Student: A helix glutamate stands out at this site on bacterial limonene-1,2-epoxide hydrolase, with a nanobody's loops gathered around it.

The target sequence is: MENHSVYSVGTAKEVVLALINAINHEDFQGARAYASTDMQFQGVLGAHYGAEAYFLDMEKMKLKYDIKRIFADGNDVCLLYNLDISGVTIFSCGWYHVEDGRVKSLKVVFDPRPILEKKK

The starting nanobody is: QLQLVESGGGLVQPGGSLRLSCEASGFTVGDFIDYWYRQAPGKQRELVAFIFSSGSANYADSVKGRFTISRDNAKNTVYLQMNSLRPEDTAIYYCVTDVIDYYRYSQYWGKGTPVTVSS

Predicted starting complex, target first:
């Protein structure tokens, strides 16, 4: 008899925290364990279909998340955080949807104007 | 007020074992993620192991099969059993706990306990 409830996994909130912790420590191979292969990412400045495309960009950016708040309702997690991008601090919100212990989708919102104006 | 105190570090020969303990006061371990990190001289801090509230554990590749993270809720304590120790395991080991109060996220770090593996 196979029973998936025998294997304990993290809550949706904990899965997202484990993902962010891995990214913050530049453990991008470890981070892949917390994303489904077909993960969908929608950002303000771009989108990716598939976890590999997402992590290739994360490997280039090496973002450091300064987490401020984390909210969860079932398998949906909202993360409020700051990032430093090109010398500018950007306040962002990420909406993570978790299925089977892995992030299935991520939508990020932030005000891109400070980044787009930085070229001066 | 909130405190993590590591103990159990020391000097050990290669192939030996140590058990690290991390006792929390001012909050309860096991509500979120508890971690062990280590930092060797001149190196970046690295994740060693962590344990979810469910008790499910995860390990860095370099320690899989040799180290075991566990938690005793009655003692409010997180453990790291380190077996088959190697000189490369020499580092200061830190206990770390995520705390979420209402929705506010914080991460607390102990002061660390040194482990030296020397032939």

How do they meet?

Tutor: That glutamate is the target's E14, numbering each chain sequentially rather than by an antibody scheme. The binder's I33 and F52 rest against it, and S53 hydrogen-bonds to it. Framework tyrosines reach the target's N21 and H25, while CDR3 follows the target strand from I67 to F71. The structures are computed rather than measured, as is every verdict on whether a mutation helps, harms or preserves binding.

Student: What happens with F32W in the binder's CDR1 and F52R in CDR2?

Tutor: The pair is computed to be strongly unfavorable. F32 only grazes the target's E14, but F52 covers V9, G10, E14, A18 and Y34. The variant has no reliable docking geometry. Arginine may be a poor substitute for a flat ring on this largely nonpolar patch, even with a glutamate nearby.

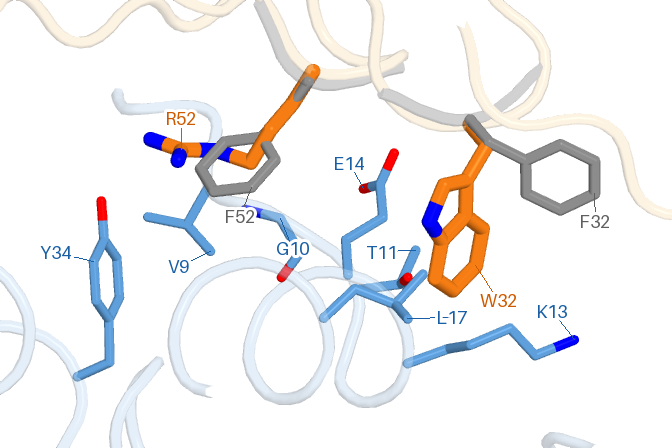
F52R and F32W are overlaid on the starting pose near target V9, E14 and Y34, with old side chains gray, new ones orange and target residues blue. Only one of the repeated predictions is pictured each time, with dashes for its possible hydrogen bonds; the description keeps to bonds found in a majority of the models.

Student: What about D101I, Y102D and R104I in CDR3?

Tutor: This variant is computed to be favorable and becomes the current lead. The binder's R104 sits against the target's R69, positive beside positive; isoleucine keeps the packing and plausibly relieves repulsion. D102 brushes R69, and position 101 has no lasting contact either way. Elsewhere, binder Q107 gains a hydrogen bond to N21, while F50 leaves A18. No single mutation can take the credit.

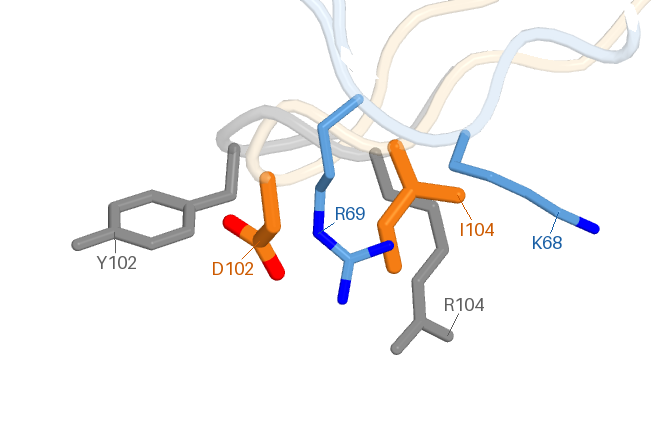
R104I and Y102D are shown beside target K68 and R69.

Student: How does framework Y35L fare with I104V?

Tutor: Together they are computed to be highly unfavorable. In the current lead, Y35 lies against the target's N21 and I104 against R69. Both side chains shrink, which might leave gaps, but the variant's placement is too uncertain to tell.

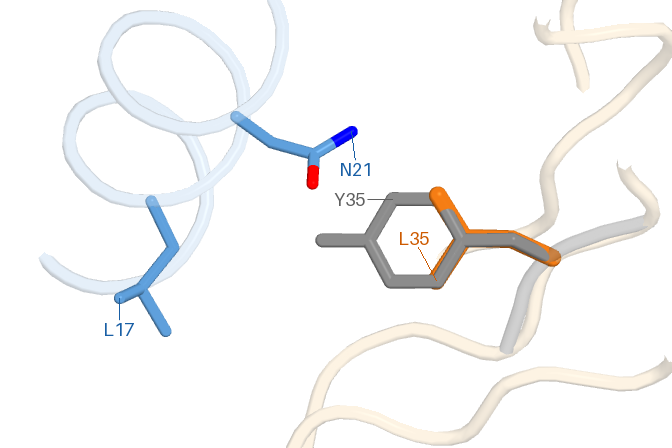
Y35L is overlaid on the lead's pose near target L17 and N21.

Student: And S53N in CDR2, with I100E and I104D in CDR3?

Tutor: That combination is computed to be very unfavorable, with no dependable bound arrangement. The lead's S53 hydrogen-bonds to target E14, I100 contacts K13 and I70, and I104 contacts R69. Acids look complementary to lysine and arginine, but these positions may instead need nonpolar packing along those side chains' carbon stems.

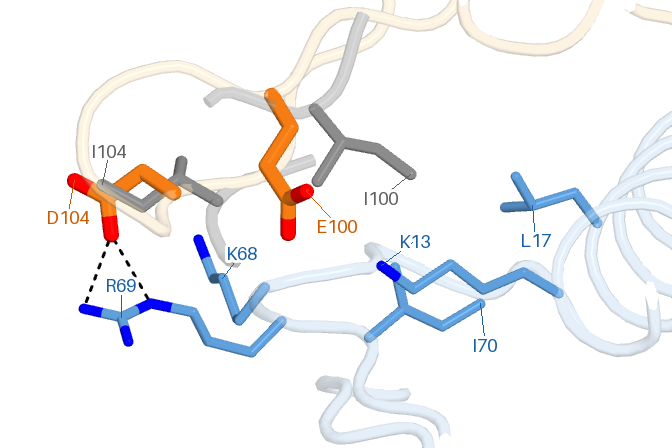
I100E and I104D appear with target K13, R69 and I70.

Student: What do I100V, Y103G and Y105F do to CDR3?

Tutor: They are computed to be roughly neutral, so the current lead stays. V100 keeps the target's I70 but loses K13. G103 gives up packing against F71 yet retains the backbone hydrogen bond with I70. F105 preserves the contacts with L17 and I67 and the backbone bond with K68. The binder's F50 also loses Y34, and Q107 its bond to N21. Backbone pairing seems to matter more here than the ring at 103 or the hydroxyl at 105.

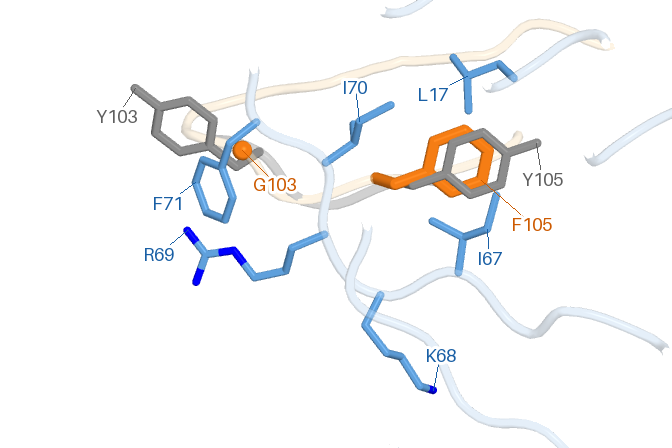
Y105F and Y103G are drawn with target L17, I67, I70 and F71.

Student: Suppose the mutations are S53K and I100W?

Tutor: The result is computed to be strongly unfavorable. Lysine replaces the serine bonded to target E14, and tryptophan the isoleucine against K13 and I70. No convincing complex emerges, so crowding by the larger side chains is only an inference.

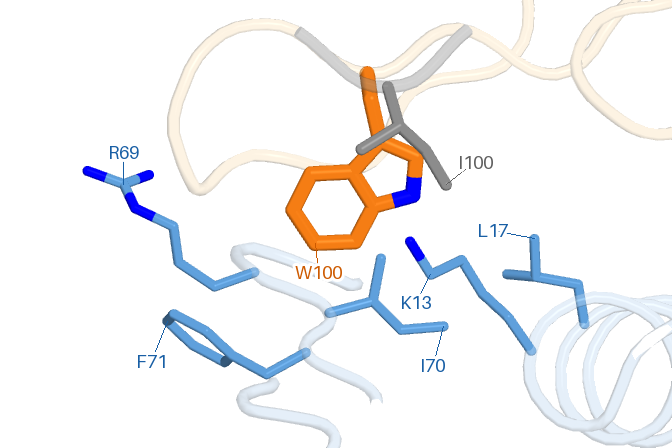
I100W is overlaid on the lead's pose near target K13 and I70.

Student: How about I33P in CDR1 with F52I in CDR2?

Tutor: This pairing is computed to be sharply unfavorable, and its position on the target is unresolved. Both original residues touch the target's E14 and A18, with F52 also spanning V9 and G10. Isoleucine may cover less of that surface, while proline could distort the binder's backbone.

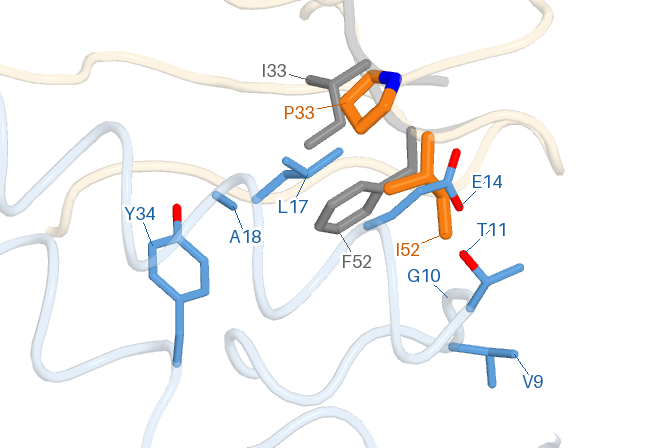
F52I and I33P are shown among target V9, G10, E14 and A18.

Student: What comes of I33Y with I104E?

Tutor: It is computed to be highly unfavorable. Tyrosine may be too bulky where I33 meets the target's E14 and A18, and glutamate puts a charge where I104 rests against R69. Without a trustworthy pose, there is no evidence that a salt bridge forms.

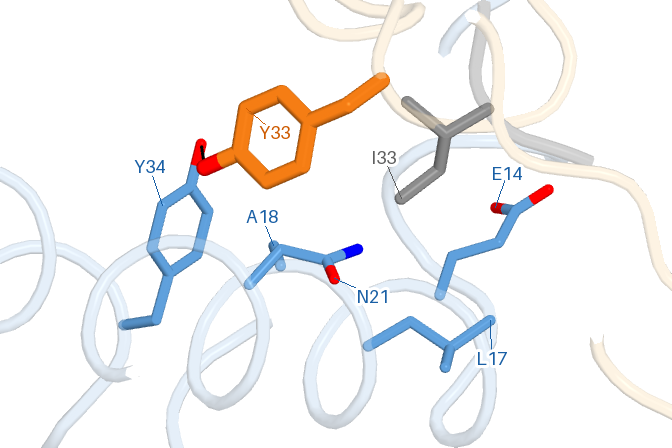
I33Y appears beside target E14, L17 and A18.

Student: And G30S with F32Y, both in CDR1?

Tutor: These are computed to be favorable, and both carry forward into the current lead. Position 30 makes no stable contact before or after. F32 leans on the target's K13 in the previous lead, whereas Y32 just skims E14. Meanwhile, target A18 trades its contact with binder I33 for one with F50. These small shifts do not clearly explain the gain.

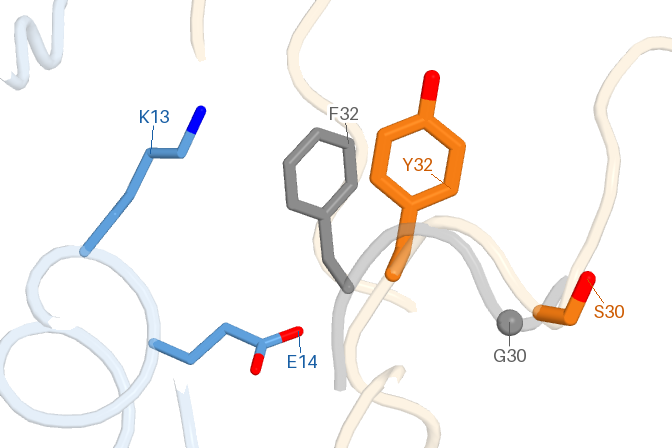
F32Y and G30S are drawn with target K13 and E14.

Student: What about S56M in CDR2, plus Y103W and Y105M in CDR3?

Tutor: The set is computed to be very unfavorable and cannot be placed reliably. The lead's S56 touches target V9, Y103 meets F71, and Y105 covers L17 and I67. Since those last two belong to the helix and the strand, losing a ring that bridges them could be costly, though the other mutations may contribute.

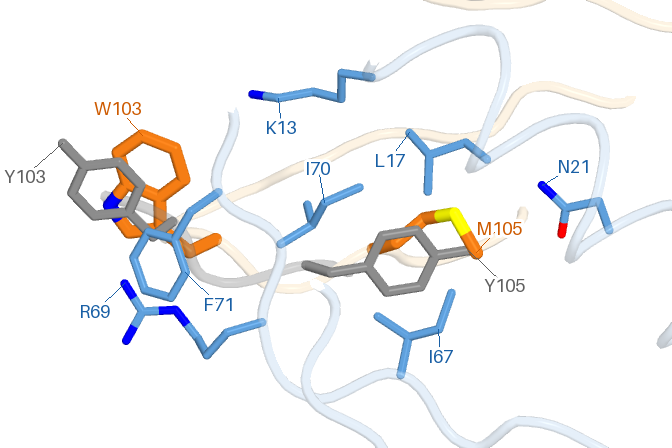
Y103W and Y105M are shown with target L17, I67 and F71.

Student: How does CDR2 respond to F50W and F52Q?

Tutor: The change is computed to be strongly unfavorable. F50 lies against the target's A18 and Y34, and F52 now against S8, G10, E14 and A18. No clear binding mode remains. Arginine, isoleucine and glutamine at 52 all accompany large predicted losses, suggesting that the ring matters, although none is tested alone.

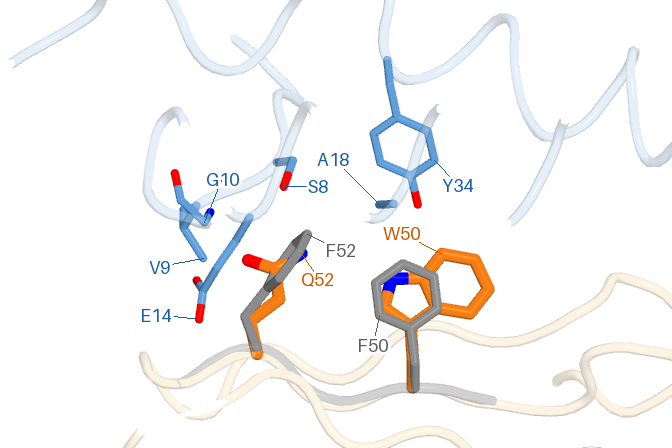
F52Q and F50W are overlaid on the lead's pose near target E14, A18 and Y34.

Student: What follows from I33R in CDR1 with D98N and Y105T in CDR3?

Tutor: That variant is computed to be severely unfavorable, with no settled pose. In the current lead, I33 contacts target E14 and L17, D98 hydrogen-bonds to N21, and Y105 covers L17 and I67. Arginine and threonine may strip nonpolar cover from L17; the effect of asparagine cannot be separated out.

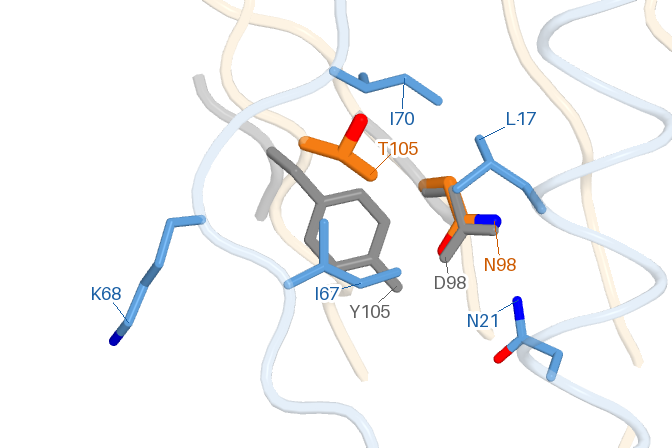
Y105T and D98N are overlaid on the lead's pose near target L17, N21 and I67.

Student: And Y103N with I104V in CDR3?

Tutor: The pair is computed to be favorable, giving a new current lead. N103 keeps both the backbone bond with target I70 and the contact with F71. V104 only brushes K68 and R69, while binder D102 gains a backbone hydrogen bond to R69. Smaller side chains may let the loop settle along the strand. Valine's presence here also points to Y35L as the likelier problem in the earlier pairing.

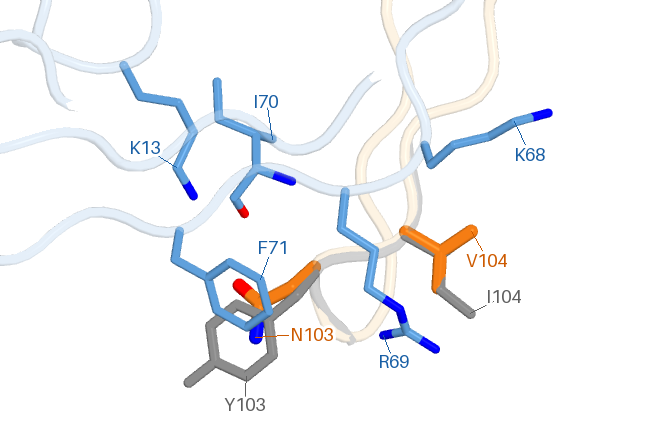
Y103N and I104V appear along target K68, R69, I70 and F71.

Student: What happens with I33V in CDR1 and S53G in CDR2?

Tutor: They are computed to be strongly unfavorable. V33 still reaches the target's E14 but loses L17. G53 keeps the backbone bond to E14 but has no hydroxyl for the side-chain bond. Binder Y35 also loses its hydrogen bond to N21. New packing of D98 against L17 and V104 against R69 apparently cannot make up for this.

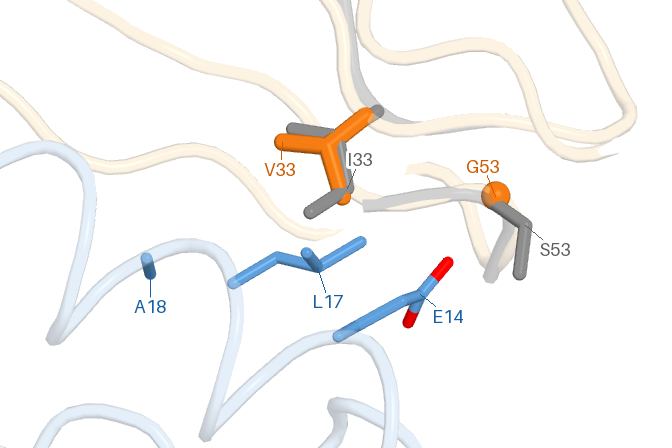
I33V and S53G are drawn beside target E14, L17 and A18.

Student: How do N103T, V104R and Q107R fare in CDR3?

Tutor: This trio is computed to be highly unfavorable, and its contacts cannot be read with confidence. The lead's N103 pairs with target I70, V104 grazes K68 and R69, and Q107 lightly touches N21. Restoring arginine at 104 plausibly revives the repulsion with R69, though that need not explain the whole loss.

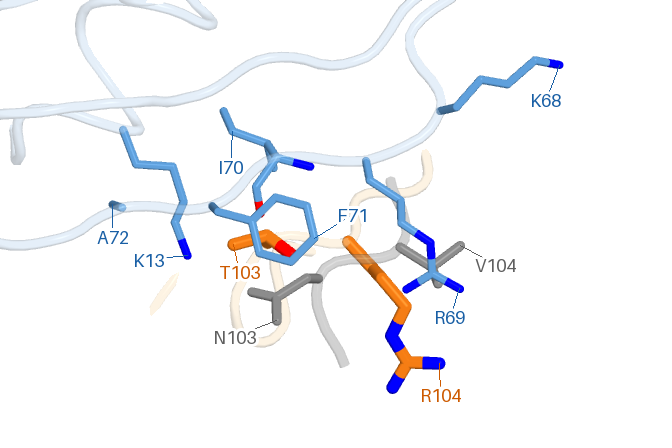
N103T and V104R are overlaid on the lead's pose near target K68, R69 and I70.

Student: What about Y32H in CDR1, with S53D and S54E in CDR2?

Tutor: The combination is computed to be very unfavorable. D53 retains the backbone bond to target E14, but swaps serine's side-chain bond for a negative charge that probably repels the glutamate. E54 loses the hydrogen bond to the V9 backbone and merely skims V9 and G10. H32 loses tyrosine's faint touch on E14, and binder S56 comes away from V9.

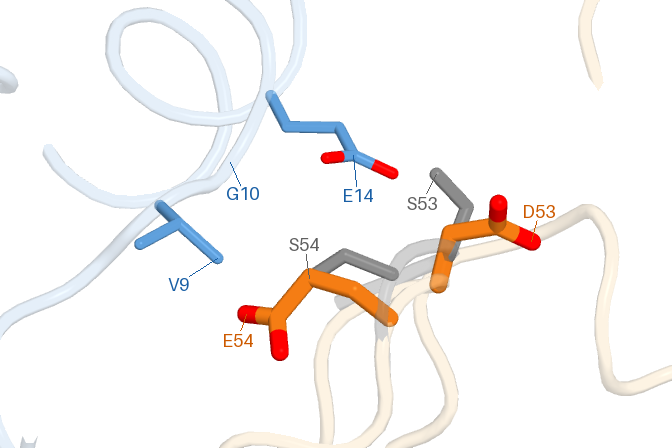
S53D and S54E are shown with target V9, G10 and E14.

Student: Which design comes out best overall?

Tutor: The one carrying G30S, F32Y, D101I, Y102D, Y103N and R104V relative to the start. It is computed to be far more favorable than the starting nanobody, and its predicted interface is confident.

Its sequence is: QLQLVESGGGLVQPGGSLRLSCEASGFTVSDYIDYWYRQAPGKQRELVAFIFSSGSANYADSVKGRFTISRDNAKNTVYLQMNSLRPEDTAIYYCVTDVIIDNVYSQYWGKGTPVTVSS

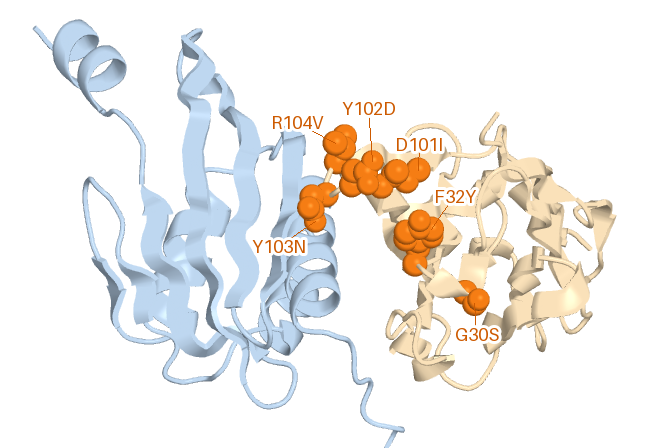
The whole final complex shows the target in pale blue and the binder in pale orange, with side chains that differ from the start as orange spheres.

Student: So what does this target want from a binder?

Tutor: Around the target's E14 helix and the preceding loop, the predictions favor isoleucine at binder position 33, phenylalanines at 50 and 52, and small hydrogen-bonding serines at 53 and 54. The binder's Y35, Y37 and N58 add hydrogen bonds to the target's N21, H25 and Y34, respectively.

Along the strand, they favor CDR3 backbone pairing with target K68 and I70, a branched nonpolar residue at 100, a modest uncharged one at 104, and an aromatic ring at 105 over L17 and I67. Position 103 seems more permissive, keeping its backbone bond as tyrosine, glycine or asparagine.

The predictions disfavor acids at 53 and 54, either charge at 104, extra bulk or charge at 33 and 100, trimming 33 and 53 together, and losing the rings at 35, 52 or 105. Because the mutations come in groups, each single-position preference remains an inference.